Antibody Fv variants against a core-binding (CB) domain-containing protein

The surface this Fv covers on its target, a core-binding (CB) domain-containing protein, is mostly helical, with a little loop. It mixes positively charged lysines and arginines with glutamines, tyrosines and aliphatic side chains.

Target sequence: METKKEKMSWQELLIVYLEFKQLRKQTIYNYQRYIEAFTRFFNRDFTDINSINHKTVSNFRGHILEVRQCKNVTWNSYCRHFKALMGFGIEHGLVIQKKIHLIRC

Starting Fv: VH: EVQLVESGGGLVQPGRSLRLSCTASGFTLDNKWMSWVRQAPGKGLEWVAEILKLGTFTHTEYAESVKGRFTISRDDSKSIVYLQMNSLRTEDTALYYCTRDHFFPPPGSDIGYAGMDVWGKGTTVTVSS VL: DIQMTQSPSSVSASVGDRVTITCRASQSISEYLNWYQQKPGKAPKLLIYAADTLQSGVPSRFSGSGSGTDFTLTISSLQPEDFASYFCQQSDDDRPTFGGGTKVEME

Folding the sequences together gives this model.
Amino acid sequence: METKKEKMSWQELLIVYLEFKQLRKQTIYNYQRYIEAFTRFFNRDFTDINSINHKTVSNFRGHILEVRQCKNVTWNSYCRHFKALMGFGIEHGLVIQKKIHLIRC
Amino acid sequence: EVQLVESGGGLVQPGRSLRLSCTASGFTLDNKWMSWVRQAPGKGLEWVAEILKLGTFTHTEYAESVKGRFTISRDDSKSIVYLQMNSLRTEDTALYYCTRDHFFPPPGSDIGYAGMDVWGKGTTVTVSS
Amino acid sequence: DIQMTQSPSSVSASVGDRVTITCRASQSISEYLNWYQQKPGKAPKLLIYAADTLQSGVPSRFSGSGSGTDFTLTISSLQPEDFASYFCQQSDDDRPTFGGGTKVEME
């Protein structure tokens, strides 16, 4: 069941997205892992996906590339997954539209 | 300790039904990929079905040979995965394993690779006239 | 569905031998391939995932290689506990499929 636009976690958005899309198993797993990584990095539950900003995205990118020493292709995979999820959220009125520019690959 | 225990197997006539249960202990089913894999006597392994439950979202997939006849489900409050087997055929005769399909991240990446890391001992289903 | 062709179907070997088992996919599965060991009367055990990565606790005499369609499991020096059946399994498709198995038995 969709919640009102006031607050929505990344996990809640994923659940709604999965109801609309027929995703491959590997893609579903990537979403699970990426949201877990994002949530763990900020050491809190994301209870409002609309709180994302330039600093949070930049800091997370640095964590993935510099601290975790992942390759650019891994960051690009994070980008594609979060961009798709954000785009879906905007389409369904769950995410404020001007947040889409924050996720660049 | 992580364990999977299957039950509900038996001898049945073709066309009849059976329901298998898989009780999980040592972990919670939420967010886990669970599968059934079967092995006919003296034969190899055949994947049968899988289920993921993520909040209200449920994903299931079936081998073509059982699609439309078998239904995988689960009751997370009881930590049980079920396989409802309808319209059974002699070729469904096998030892049925419950498995957990775990995703392993390689070093330096959060992208994972699936592998069935926990198996039960299996429960035998014999379909014979 | 992706078909997995495993060879040989059986091999007779002695302790200390190098054993090589192959697995071929009907289409490219990149590195999404697993190897399982099954001893008589026991459930399968995951040995290798991602084509070449050993599961925790698996001895280093086991190794995997390959990408795309052709994959190999190698046991560099066979031990008594390695007499078992071995199965490859692709994890690329939504419907995973297993190879037919290879029985490694004492000569």

All structures and outcomes here express how a prediction model sees the interface, and none comes from an experiment. Residues are numbered sequentially along each chain, not by an antibody scheme.

In the starting design, heavy-chain Glu50 and Asp101 form salt bridges with target Lys25, while heavy-chain Trp33 and Phe103 lie against the same lysine. CDR-H2 meets target Leu14 and Leu18, CDR-H3 reaches target Arg33, Tyr34 and Arg68, and CDR-L3 sits at target Arg24. Each mutant is compared with the template, meaning the best design so far, beginning with this one.

1. Heavy-chain W33E/L54K is predicted to bind far worse. In the template, Trp33 of CDR-H1 rests on target Lys25 and Ile28 and hydrogen-bonds to Gln32, and Leu54 of CDR-H2 touches target Leu14. The mutant cannot be placed reliably on the target, so there are no new contacts to read. Putting charges in place of two hydrophobic groups probably spoils the packing, but the blame cannot be divided between them.

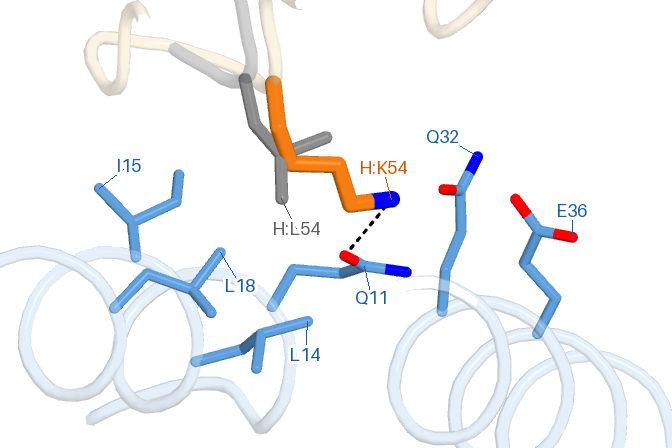
Heavy-chain L54K, with the old side chain in gray, the new one in orange and target residues, including Leu14, Leu18 and Gln32, in blue. In every panel, a dashed line is a polar contact in that particular model; the text goes by what most predictions agree on, which may be fewer bonds.

2. Light-chain Y32R is predicted to bind better and becomes the template. The CDR-L1 tyrosine only grazes target Gln26, whereas arginine hydrogen-bonds to it, plausibly because a long, flexible donor reaches the amide more easily. The gain comes despite losses on the heavy chain: Trp33 gives up its hydrogen bond to target Gln32, Leu54 leaves target Leu14, and Asp110 loses a backbone hydrogen bond with target Arg33.

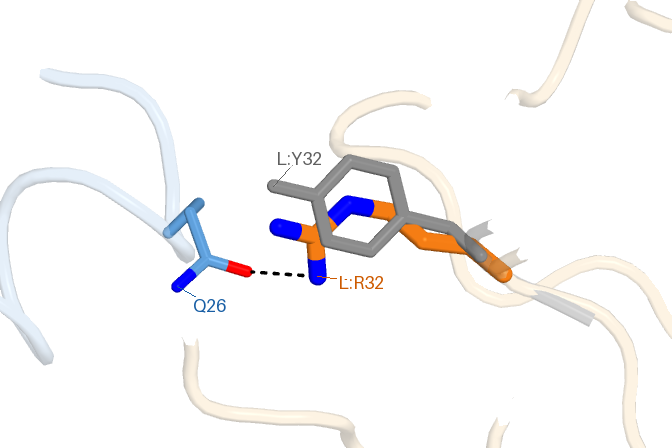
Light-chain Y32R beside target Gln26.

3. With light-chain R32K/D94E, predicted binding is about the same, and the template stays. Lys32 does not keep the arginine's hydrogen bond to target Gln26. In CDR-L3, where Asp94 hardly meets target Arg24, the longer Glu94 lies against it, forms a salt bridge with it and hydrogen-bonds to the backbone of target Lys25. A loss and a gain may be cancelling, though neither change is tested alone.

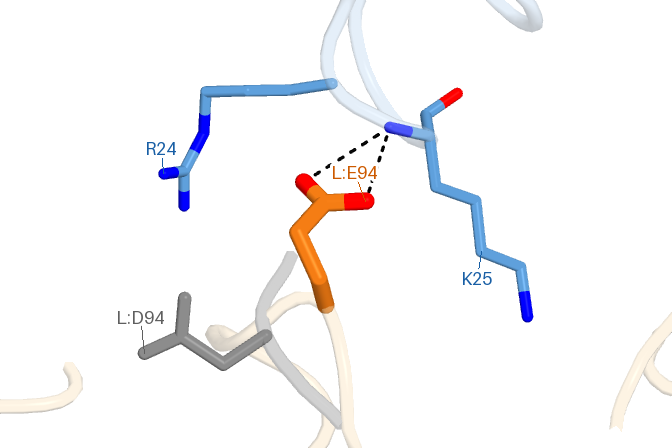
Light-chain D94E with target Arg24 and Lys25.

4. Heavy-chain G108I is predicted to bind worse. Gly108 in CDR-H3 skims target Arg68, Cys70 and Thr74, and isoleucine, for all its bulk, only brushes the last two. Elsewhere, heavy-chain Phe57 comes off target Ile28. The loop may need glycine's backbone freedom, which a branched side chain would restrict.

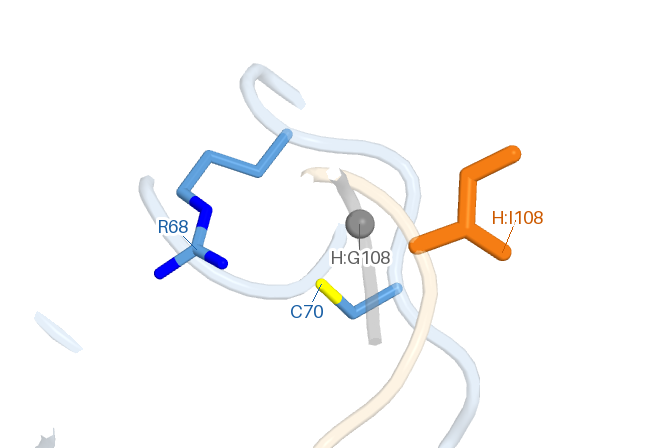
Heavy-chain G108I near target Arg68 and Cys70.

5. For heavy-chain S109G/D110N, the prediction is worse binding. Ser109 has only glancing contact with target Arg33 and Thr74, and Asp110 leans on target Tyr34. Both new residues make backbone hydrogen bonds with target Arg33, and heavy-chain Ile111 settles against target Gln26, but the Tyr34 contact goes, as does the bond from light-chain Arg32 to Gln26. Removing a negative charge near target arginines could be the cost, and so could loosening the loop.

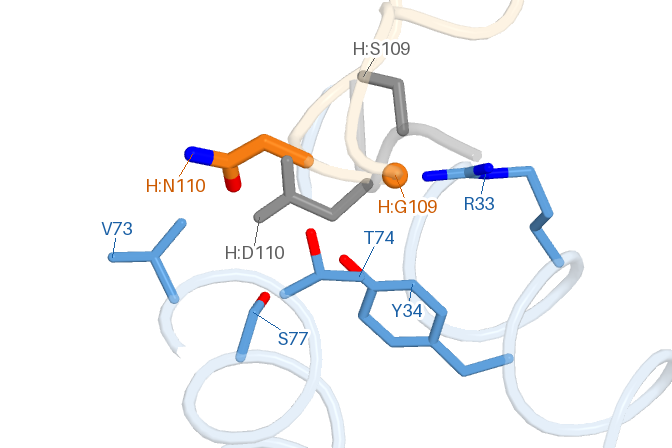
Heavy-chain S109G/D110N among target residues including Arg33, Tyr34 and Thr74.

6. The heavy-chain W33S mutant is predicted to bind worse. Serine finds a hydrogen bond to target Tyr29 but cannot cover Lys25 and Ile28 as the indole does. The neighbors rearrange: heavy-chain Phe103 trades target Lys25 for Arg33, heavy-chain Leu54 leaves target Gln32, and light-chain Arg32 releases target Gln26. New contacts from heavy-chain Asp101 and light-chain Asp94 do not make up the difference. Like the first mutant, this suggests that position 33 needs a broad ring.

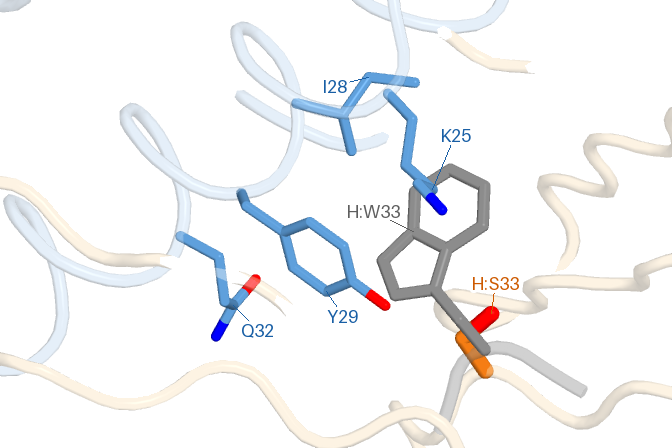
Heavy-chain W33S with target Lys25, Ile28, Tyr29 and Gln32.

7. Heavy-chain T56K/G108P is predicted to bind worse. Thr56 lies at the fringe of target Ile15 and Glu19, and lysine merely grazes Glu19, forming no salt bridge. Proline fits against target Ala37 and Arg68, more contact than glycine makes. Heavy-chain Asn31 and Trp33 gain hydrogen bonds to target Gln32, but heavy-chain Leu54, Phe103 and Asp110 lose their packing on target Gln32, Lys25 and Tyr34, respectively. A stiffer loop may be shifting the fit, which would agree with G108I, although the lysine could also contribute.

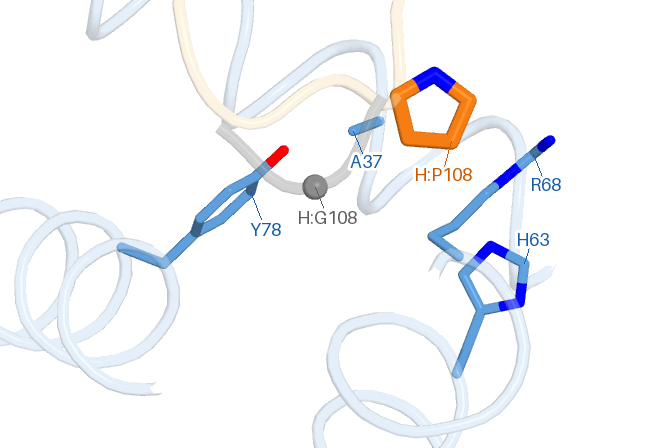
Heavy-chain G108P, with the old binder laid onto the new pose, near target Ala37, His63, Arg68 and Tyr78.

8. Light-chain D94Y gives a mutant predicted to bind worse. Aspartate's faint contact with target Arg24 gives way to a tyrosine with no stable partner, and heavy-chain Phe57 loses target Ile28. Given the salt bridge that glutamate makes here, an acid seems to suit this basic spot better than a ring.

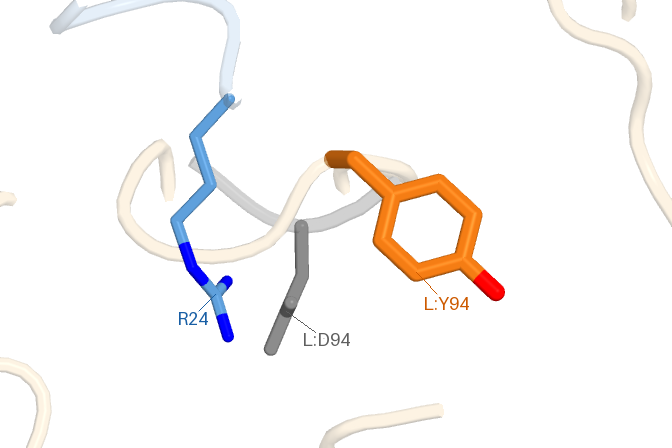
Light-chain D94Y next to target Arg24.

9. Heavy-chain D101N leaves predicted binding essentially unchanged and is not carried forward. The CDR-H3 aspartate forms a salt bridge with target Lys25, which the neutral asparagine scarcely contacts. That bridge apparently adds little, perhaps because heavy-chain Glu50 can already balance the lysine's charge.

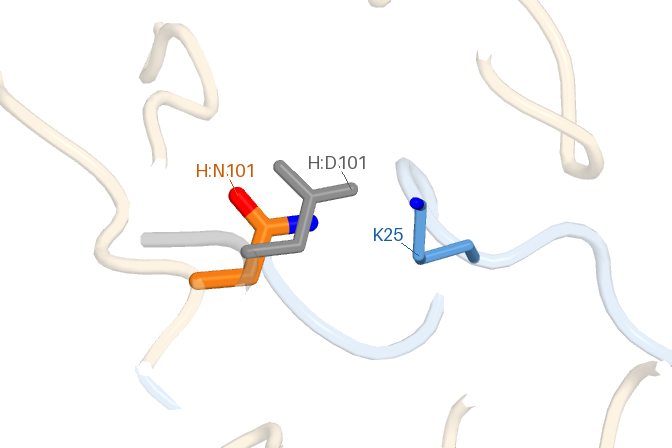
Heavy-chain D101N beside target Lys25.

10. With heavy-chain F57L, the Fv is predicted to bind far worse. The CDR-H2 phenylalanine spans target Leu18, Glu19 and Ile28, while leucine reaches only Leu18. Light-chain Asp94 gains contact with target Arg24, to little avail. Being hydrophobic seems insufficient here: the ring's length and flat face probably let it bridge the whole patch.

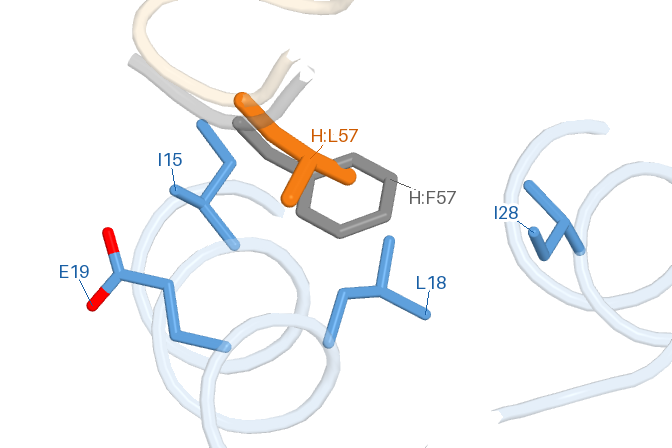
Heavy-chain F57L with target Ile15, Leu18, Glu19 and Ile28.

11. Heavy-chain F103W/G112Y is predicted to bind better, and both changes join light-chain Y32R in the template. Trp103 keeps the phenylalanine's contacts with target Lys25 and Tyr29 and adds Gln26. Tyr112 exchanges glycine's backbone hydrogen bond with target Gln26 for packing against Tyr29 and Arg33. Heavy-chain Trp33 now meets target Tyr29 too, and both it and heavy-chain Asn31 hydrogen-bond to target Gln32, while heavy-chain Asp110 leaves target Tyr34. Wider aromatic cover around Tyr29 is a likely reason for the gain, but the credit belongs to the pair.

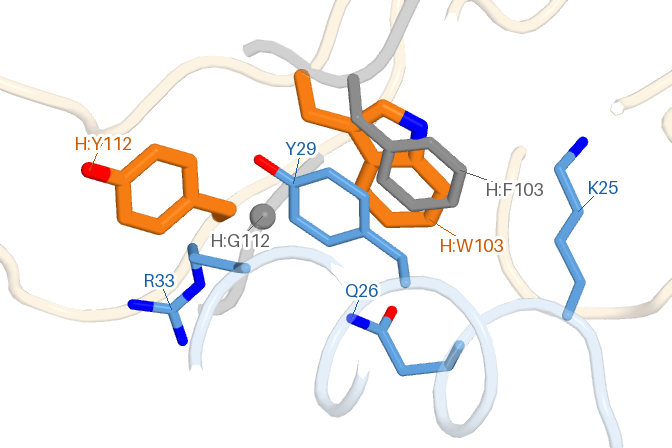
Heavy-chain F103W/G112Y with target Lys25, Gln26, Tyr29 and Arg33.

12. Heavy-chain F57L/D110Y is predicted to bind far worse. In the template, Phe57 still spans target Leu18, Glu19 and Ile28. Asp110 now lies against target Cys70 and Thr74, hydrogen-bonding to Thr74 and the backbone of Lys71. No dependable binding arrangement emerges for the mutant. Since F57L is very damaging by itself, this says little about tyrosine at 110.

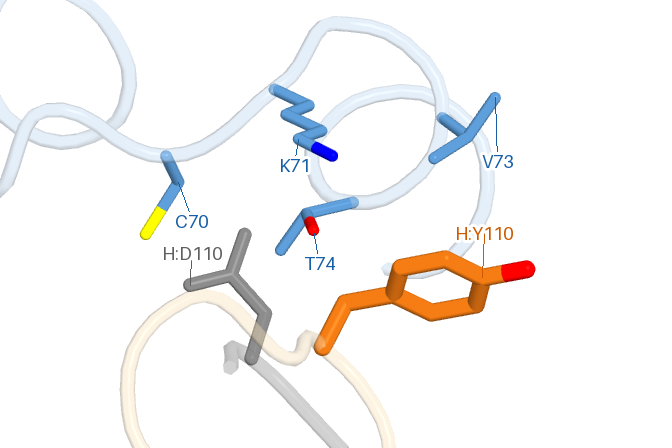
Heavy-chain D110Y near target Cys70, Lys71, Val73 and Thr74.

13. The heavy-chain D101V mutant is predicted to bind better and takes over as the template. By now Asp101 is only marginally in touch with target Lys25, and valine has no persistent target contact. Heavy-chain Asp110 gains a backbone hydrogen bond with target Arg33 and loses the one to Lys71. These contacts do not really explain the gain. Because asparagine makes no difference on the earlier template, valine's effect on loop shape may matter more than removal of the charge.

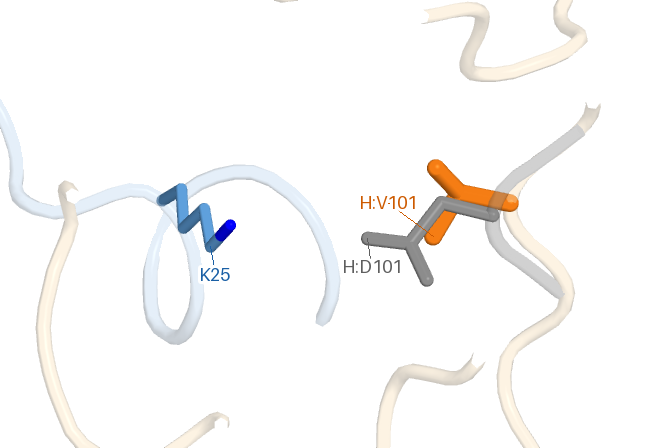
Heavy-chain D101V beside target Lys25.

14. For heavy-chain W103Y, binding is predicted to be far worse. Tryptophan covers target Lys25, Gln26 and Tyr29, and tyrosine keeps only Tyr29. Ring size may not be the whole story, since phenylalanine reaches Lys25 in earlier templates. The added hydroxyl may also fit poorly here.

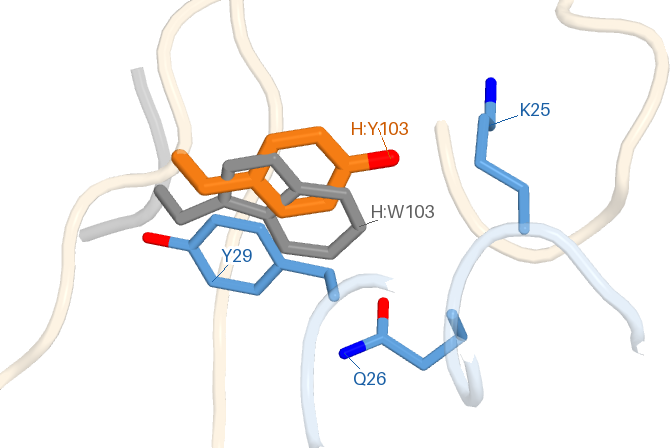
Heavy-chain W103Y with target Lys25, Gln26 and Tyr29.

The best of the series is mutant 13, which carries light-chain Y32R and heavy-chain D101V/F103W/G112Y. Its interface is modelled with confidence, and it is predicted to bind far better than the starting design.

Final Fv: VH: EVQLVESGGGLVQPGRSLRLSCTASGFTLDNKWMSWVRQAPGKGLEWVAEILKLGTFTHTEYAESVKGRFTISRDDSKSIVYLQMNSLRTEDTALYYCTRVHWFPPPGSDIYYAGMDVWGKGTTVTVSS VL: DIQMTQSPSSVSASVGDRVTITCRASQSISERLNWYQQKPGKAPKLLIYAADTLQSGVPSRFSGSGSGTDFTLTISSLQPEDFASYFCQQSDDDRPTFGGGTKVEME

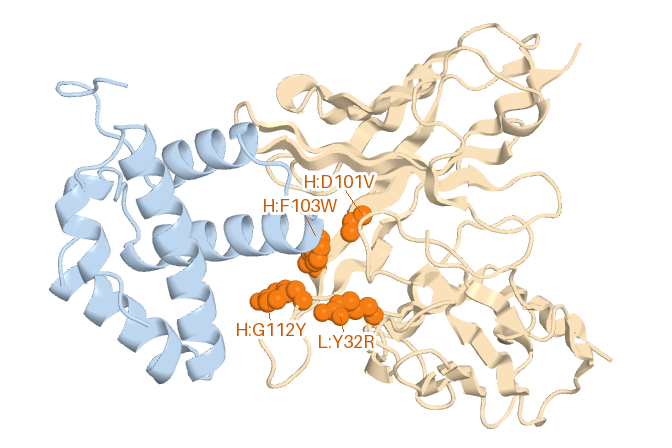
The whole final complex, with the target in pale blue, the binder in pale orange and the side chains that differ from the start as orange spheres.

Against this target, the predictions favor broad aromatic side chains over the helical stretch from Lys25 to Arg33. Heavy-chain Trp33, Trp103 and Tyr112 gather around target Tyr29, and heavy-chain Phe57 links target Ile28 to Leu18 and Glu19. Polar contacts surround these rings: heavy-chain Glu50 and Asp110 pair with target Lys25 and Arg33, respectively, heavy-chain Asn31 and Trp33 hydrogen-bond to target Gln32, and heavy-chain Thr56 to target Glu19.

In supporting positions, they favor valine at heavy-chain 101, glycine at heavy-chain 108, an acid at light-chain 94 and arginine at light-chain 32, although that arginine's bond to target Gln26 is not among the final contacts. The main thing to avoid is a smaller side chain at heavy-chain 33, 57 or 103, where even conservative-looking changes such as F57L and W103Y carry a large predicted cost.